Designing a minibinder against a putative metal-dependent hydrolase

The binder covers a surface of a putative metal-dependent hydrolase from an Acidobacteriota bacterium, where several loops meet the sides of helices. This surface mixes acidic and basic side chains with histidines and aromatic rings. Every complex described here is a computer model, and every outcome is a prediction drawn from those models, with nothing measured.

Target sequence: MNPKQREEFISQIERFPAELEKTVGGLGEAQLESRYREGSWTVRQVVHHLADSHANAYIRMKMALTEDKPTIKPYDQDAWSELEDARKLPLGSSLDVLRGLHHRWTVLMRSMPAGAWSRRLIHPERGEMTLEEILEVYRNHGQKHLEHVRAALGK

Starting binder, a 94-residue minibinder: RPLTRQERLLAELRRAAEQGASREEVADLFLRRVFSNEDSDPHPLVREVRRLMRRQGFDAAREYVRRHFDGLVEALAEEGFDPDVVRAYFEMLR

Predicted structure:
């Protein structure tokens, strides 16, 4: 990935919370409980998952910037999505988390010298990954879940 | 451009084999990696393998893969893996 492509991905991550808010704004309970396929997460669970997932990614990036190839702790996303705050809570708190998190996250990413993007972390289940790979994974992750939300809503 | 998830995985498996991992160890590493995508809401069959792996252990997950071989090949293909690659590594579990 060259510096221009990297900045484009960072900019997409920066805009993601506003795009999500626009997509899920004003939804009623029936829409929040809708699924994009049988057995999938609900729209509510997807939004809360995004906050949890991106908070983990942000922290992992800081660990990789400050430690040499840190081993990160994976989390059970399916179990977390069944917890009370993911299952029942209105979206507002997770949307607030994403807004603040993505601001700090993109400030951090833009501060990184070019060589820092080659720094690595060790995911016990996924293996060794560079920070550049993490950037791409989470830009794609946000867009994929927007597609899931839109599909559940018929948009 | 960054490597795909599959390209990164295949490079890791190659390194493990070069470092002395057996065929069985390489196949188990493959399973551990393809079913560890915590950032997506996966196909129900993939989700069940991950649940079994995390809660009941790797042998339970391996048995589930054996029983649902073709469905899991298709499910991982939907996640972007080459089905021929998936099938080849699943065959190593038999």
């Amino acid at each position: 990935m060259n510096p221009k492509q990297r900045e484009e991905f960072i900019s997409q991550i920066e805009r993601f919370p506003a795009e999500l808010e626009k997509t899920v704004g004003g939804l009623g309970e029936a829409q929040l409980e809708s699924r994009y396929r049988e057995g999938s997460w609900t729209v509510r669970q997807v939004v809360h998952h995004l906050a949890d997932s991106h908070a983990n990614a942000y922290i992992r990036m800081k660990m990789a910037l400050t430690e040499d190839k840190p081993t990160i702790k994976p989390y059970d996303q399916d179990a977390w999505s069944e917890l009370e705050d993911a299952r029942k809570l209105p979206l507002g708190s997770s949307l607030d988390v994403l807004r603040g998190l993505h601001h700090r996250w993109t400030v951090l990413m833009r501060s990184m010298p070019a060589g820092a993007w080659s720094r690595r972390l060790i995911h016990p289940e996924r293996g060794e990954m560079t920070l550049e790979e993490i950037l791409e994974v989470y830009r794609n992750h946000g867009q994929k879940h927007l597609e899931h939300v839109r599909a559940a809503l018929g948009k | 451009r960054p490597l795909t998830r599959q390209e990164r995985l295949l490079a890791e498996l190659r390194r493990a084999a070069e470092q002395g991992a057996s065929r069985e160890e390489v196949a188990d590493l493959f399973l551990r990696r393809v079913f560890s995508n915590e950032d997506s809401d996966p196909h129900p069959l993939v989700r069940e393998v991950r649940r079994l792996m995390r809660r009941q252990g790797f042998d339970a997950a391996r048995e589930y893969v054996r029983r649902h071989f073709d469905g899991l090949v298709e499910a991982l293909a939907e996640e972007g893996f080459d089905p021929d690659v998936v099938r080849a590594y699943f065959e190593m579990l038999r």

The starting binder cannot be placed on the target with any confidence. Each variant is built on the current lead, the best design up to that point, and is compared with it. Substitutions always refer to the binder.

The first variant, P42D, is expected to be a stronger binder than the starting design. Position 42 lies in the loop between the binder's second and third helices, and the new aspartate rests against target W41. With no reliable starting pose, there are no old contacts to compare. Replacing proline frees the backbone and restores an amide hydrogen, which may let the loop take a shape that fits the target. This variant becomes the current lead.

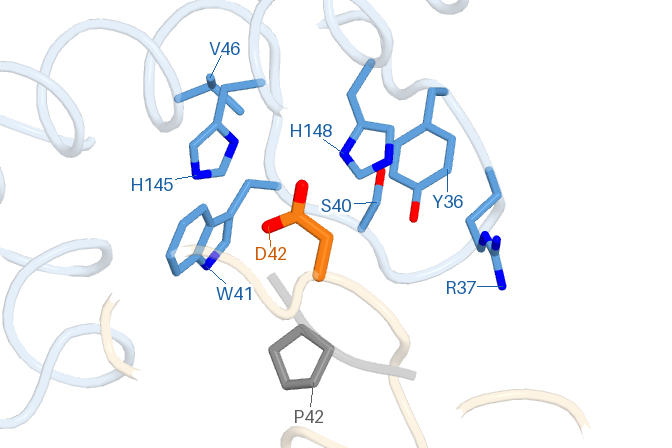
P42D near target Y36, W41 and H148, with the old side chain in gray, the new one in orange and target residues in blue. Throughout, dashed lines are the polar contacts of just the one model drawn; the text counts only contacts that most of the models share.

With N37E and E38P together in the same loop, the next variant is expected to be a much stronger binder. Before the change, binder N37 hydrogen-bonds to target Q77 and R126, while binder E38 forms a salt bridge with target R60 and contacts P74, Y75 and H123. Afterward, the glutamate at 37 takes over much of that role, pairing with R60, lying against Y75 and hydrogen-bonding to H123 through both side chain and backbone. The proline at 38 meets target V137 and Y138, a nonpolar patch suited to its ring.

The loop thus seems to keep its charge pair while adding a hydrophobic contact, although the credit cannot be divided between the substitutions. Binder D42 also gains a hydrogen bond to the backbone of target W41, while binder D39 loses touch with target H141. Both substitutions pass into the current lead.

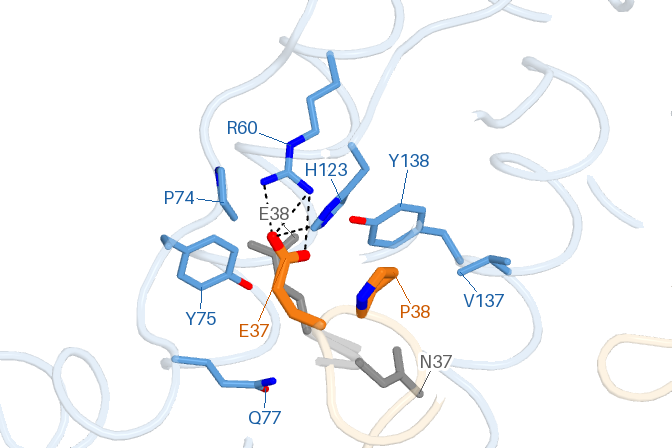
N37E and E38P among target R60, Y75, H123, V137 and Y138.

R5N and Q6S, in the binder's first helix, give a variant that is expected to be a weaker binder. Binder R5 sits close to target R126, a pairing of like charges, whereas the asparagine hydrogen-bonds to target N140. Position 6 has no lasting contact in either form. On paper the exchange looks favorable, so the contacts do not explain the result, though both new residues are poorer helix formers than the old ones. The lead is unchanged.

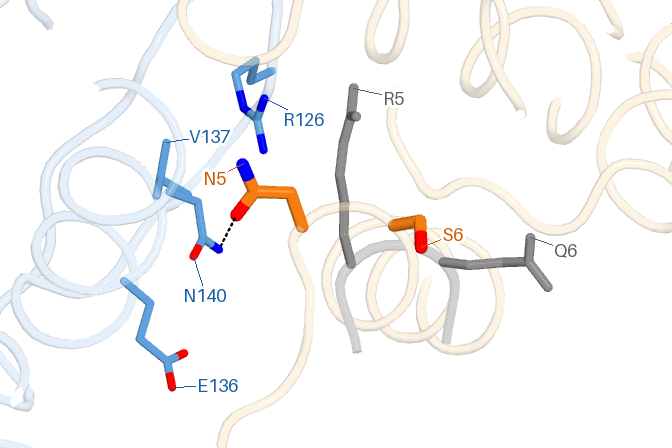
R5N and Q6S, shown with target R126, E136, V137 and N140.

Combining V46A in the third helix with E79D in the fourth produces what is expected to be a stronger binder. Neither valine nor alanine at 46 makes steady contact with the target. Binder E79 makes none either, but the shorter aspartate forms a salt bridge with target K144. Elsewhere, binder R33 gains a hydrogen bond to the backbone of target P124, binder R5 settles against target R126, and binder P38 reaches target H141, while binder D41 leaves target H148. The new salt bridge is a plausible source of the gain, but V46A could contribute through the binder's fold. This variant is now the current lead.

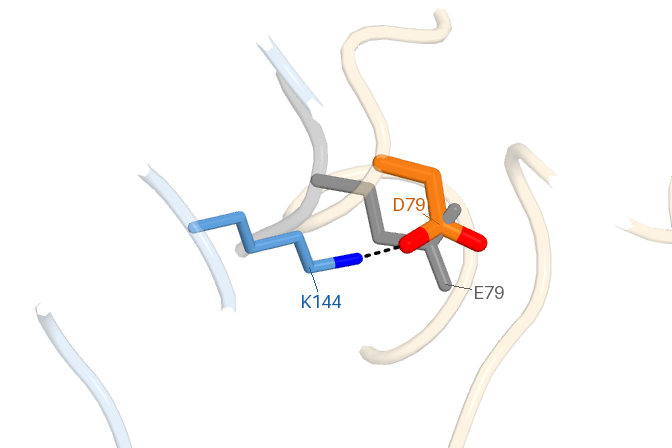
E79D beside target K144.

The variant carrying E12D and F69M is expected to be a weaker binder. These positions, in the first and fourth helices, have no steady target contact before or after. Even so, binder R33 loses its contacts with target P124 and G127, and binder S36 parts from target R126. Any effect is presumably indirect, perhaps through a change in helix stability or packing. Neither substitution is kept.

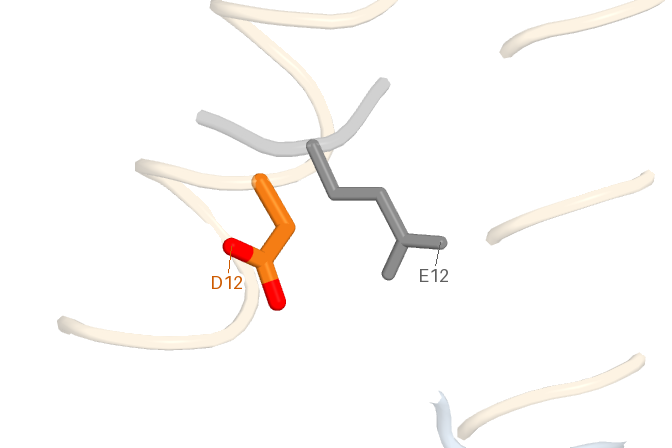
E12D, with no target residue near enough to be drawn.

D39V on its own is expected to make a much weaker binder. In the lead, this loop aspartate lies against target R126 and forms a salt bridge with it. Valine still touches the arginine but cannot pair with its charge. Binder R5 and S36 also lose contact with R126, and the hydrogen bond from binder R33 to the backbone of target P124 gives way to one with the backbone of R126. The aspartate probably holds R126 where its other partners can reach it, so D39 stays.

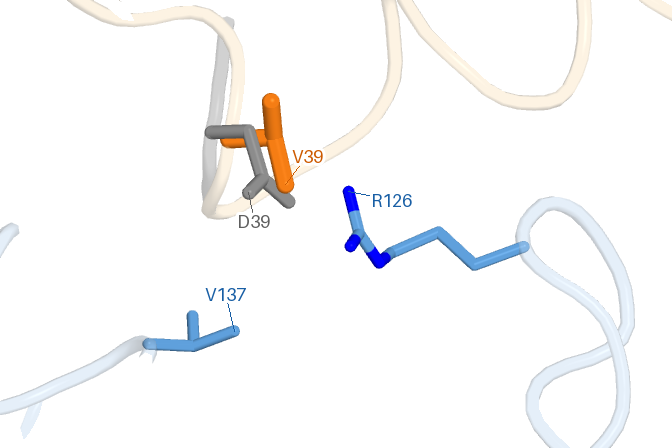
D39V next to target R126 and V137.

When E37G in the loop is paired with E78K in the fourth helix, the result is expected to be a much weaker binder. Glycine gives up the glutamate's salt bridge to target R60 and its hydrogen bonds to H123, and only grazes the surface. At binder position 78, lysine loses the salt bridge that glutamate makes with target R37. Each substitution removes an acid from a basic partner, and either or both could account for the drop. The lead keeps both glutamates.

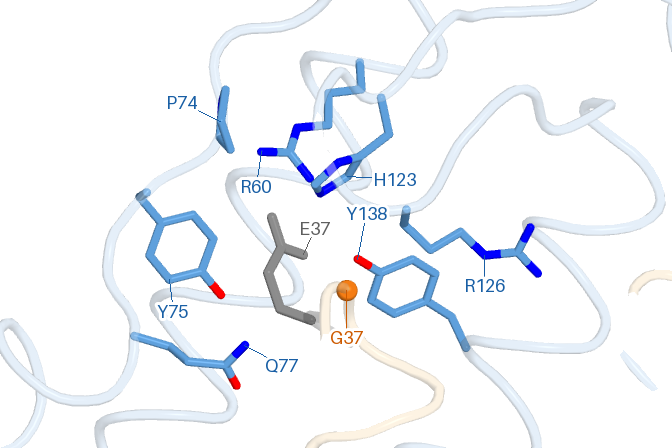
E37G, with target R60, Y75, H123 and R126 around it.

The single substitution R5E is expected to give a much weaker binder. Binder R5 lies against target R126 despite their shared charge, and glutamate turns that pairing into a salt bridge. At the same time, binder R33 loses its hydrogen bond to the backbone of target P124 and its contacts with E125 and G127. The charge at position 5 therefore does not explain the outcome. Since the variant with asparagine here also falls short, arginine may help seat the binder in a way that neither shorter side chain can. R5 is retained.

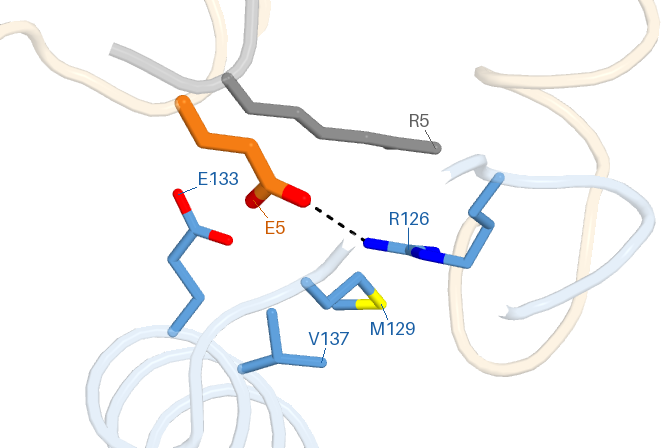
R5E near target R126, M129, E133 and V137.

A variant that joins D39V to F58M is expected to be a much weaker binder. The salt bridge from binder position 39 to target R126 disappears, and the valine only brushes R126 and Q77. Position 58, in the fourth helix, stays clear of the target with either side chain. A new salt bridge between binder R8 and target E136 does not appear to compensate. D39V alone gives a drop of this kind, so little can be inferred about F58M, and the lead stands.

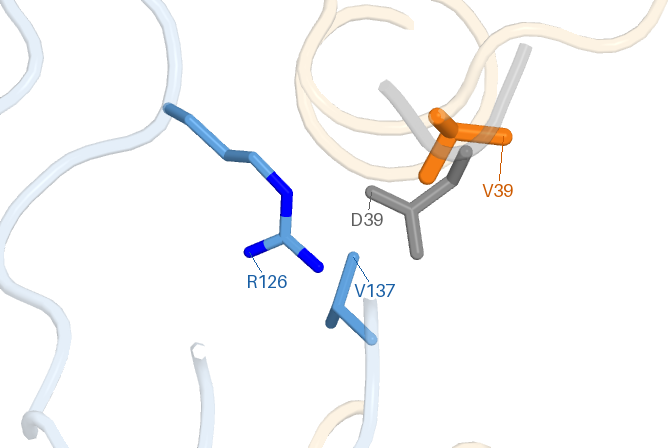
D39V from the variant that includes F58M, with target R126 and V137.

P38N together with D79A is expected to yield a much weaker binder. Asparagine keeps the proline's contacts with target V137, Y138 and H141, and adds hydrogen bonds to target S53, Y138 and H141. However, binder E37 next door loses its backbone hydrogen bond to target H123, and alanine at 79 gives up the salt bridge with target K144. Proline may be valuable for fixing the loop's shape, or the lost charge pair may dominate, and this variant cannot separate the two. Both substitutions are discarded.

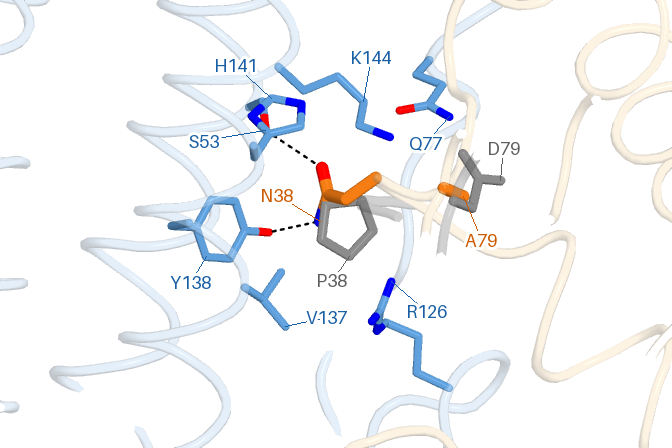
P38N and D79A, with target S53, V137, Y138, H141 and K144.

With D39V and D59A, the design is expected to be a much weaker binder. The valine scarcely reaches target R126, the salt bridge is gone, and binder R5 and S36 again lose contact with that arginine. Position 59, in the fourth helix, has no stable contact as aspartate or alanine. The pattern resembles D39V alone, which points to position 39 as the likely cause. The current lead remains in place.

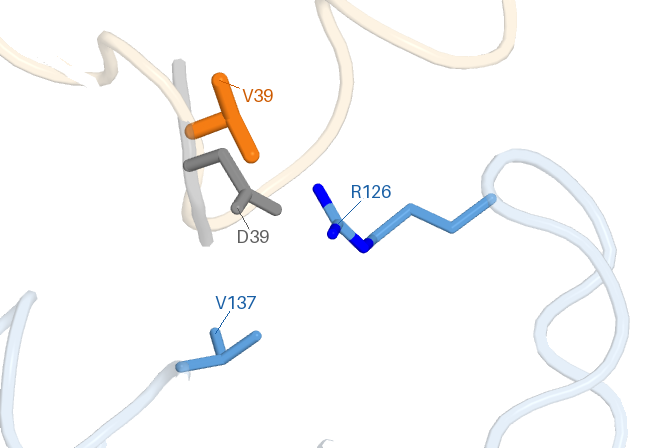
D39V from the variant that includes D59A, with target R126 and V137.

Introducing D41F in the loop and R50Y in the third helix gives a variant expected to be a much weaker binder. Binder D41 forms a salt bridge with target K144 and touches H145, whereas phenylalanine lies against target W41 and Q77. Binder R50 pairs with target D78, whereas tyrosine contacts target D76 and Q77 and hydrogen-bonds to the backbone of Y75. Binder S40 also loses its backbone hydrogen bond to target Q77. The rings find new neighbors, but these seem a poor trade for charge pairs on so polar a surface. The separate effects are unknown, and neither substitution is carried forward.

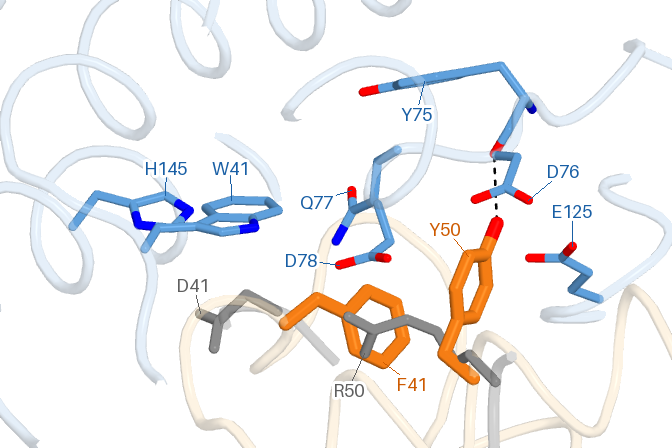
D41F and R50Y among target W41, Y75, D76, Q77, D78 and H145.

S36A is expected to be about as strong a binder as the current lead. Alanine rests against target E125 and R126 just as serine does, which suggests that the hydroxyl at this loop position adds little. Binder R47 loses contact with target W41 at no evident cost. Without a gain, the lead keeps its serine.

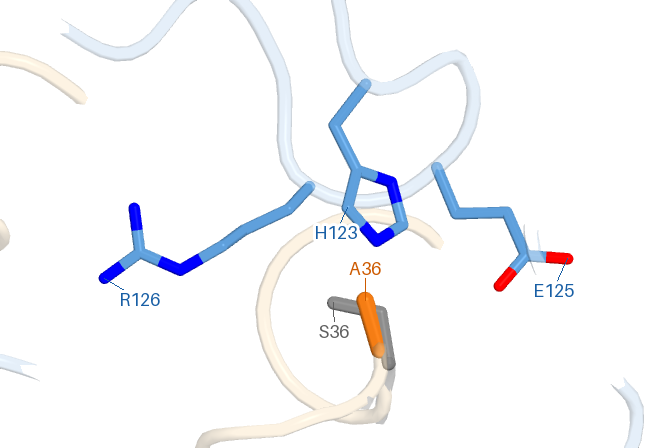
S36A beside target H123, E125 and R126.

The variant with E37V and R47V is expected to be a much weaker binder. It has no reliable placement on the target, so the valines' contacts cannot be described. In the lead, binder E37 engages target R60, Y75 and H123. Binder R47, in the third helix, forms salt bridges with target D78 and E82, hydrogen-bonds to the backbone of target G39 and lies against target W41. Valine can supply none of these side-chain polar interactions, and removing both sets probably leaves too little to orient the binder. The lead is unchanged.

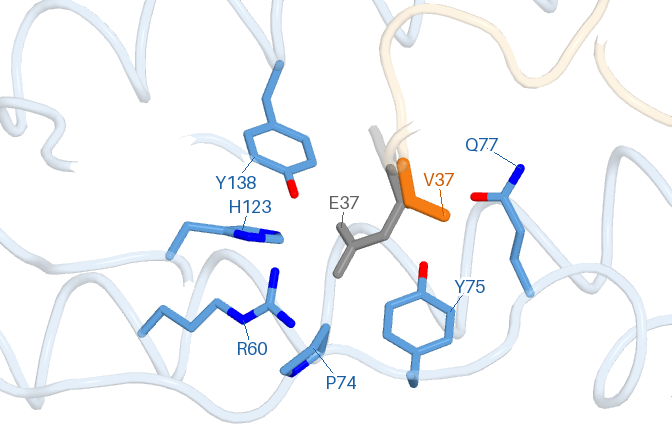
E37V, shown with target R60, P74, Y75 and H123.

R8N, in the first helix, is expected to make a much weaker binder. Binder R8 sits near target R126 but forms a salt bridge with target E133, which the short, neutral asparagine hardly reaches. Binder R5 also leaves target R126, and binder R33 loses target P124 and G127. The salt bridge likely anchors this edge of the interface and outweighs the nearby like charge, so R8 stays.

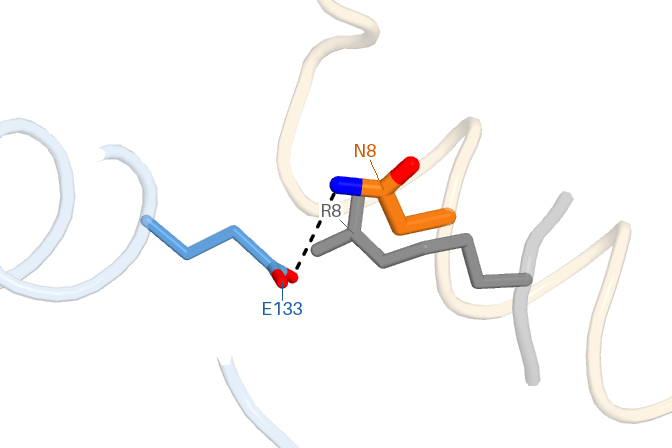
R8N next to target E133.

The best design overall carries N37E, E38P, P42D, V46A and E79D. It has a confidently modeled interface and is expected to be a much stronger binder than the starting design.

Final binder sequence: RPLTRQERLLAELRRAAEQGASREEVADLFLRRVFSEPDSDDHPLAREVRRLMRRQGFDAAREYVRRHFDGLVEALAEDGFDPDVVRAYFEMLR

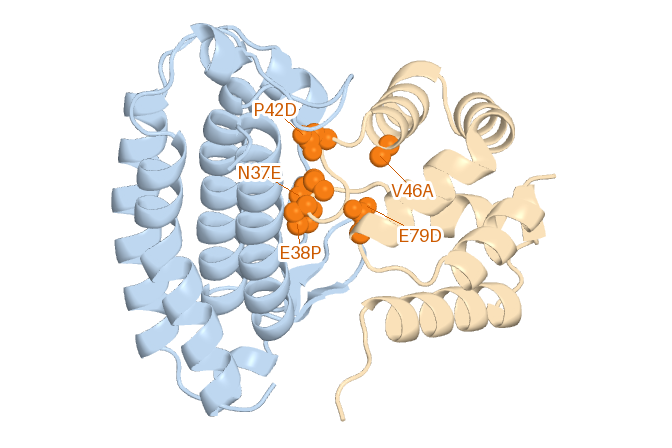
The whole final complex, with the target in pale blue, the binder in pale orange and the side chains that differ from the start as orange spheres.

Against this target, the predictions favor a largely acidic binder loop at the center of the interface. Binder E37 pairs with target R60 and H123, P38 covers target V137, Y138 and H141, D39 pairs with target R126, D41 with target K144, and D42 sits by target W41 and H148. A small residue, serine or alanine, serves at 36. Support for D39 and D42 comes from single substitutions, while the other acids and the proline are judged only in combinations.

Around that loop, the predictions favor long, basic side chains. Binder R8 reaches target E133, R5 lies against target R126, R33 holds the backbone of target P124 and E125, and R47, R50 and R54 face the acidic patch of target D76, D78 and E82. Binder E78 and D79 add charge pairs with target R37 and K144. The changes to avoid are trading these charges for nonpolar or short neutral side chains, and reversing the charge at position 5 merely because it sits beside another arginine. Many variants expected to bind more weakly lose the hydrogen bond between binder R33 and target P124, so a new local contact is best judged by whether the rest of the interface stays in place.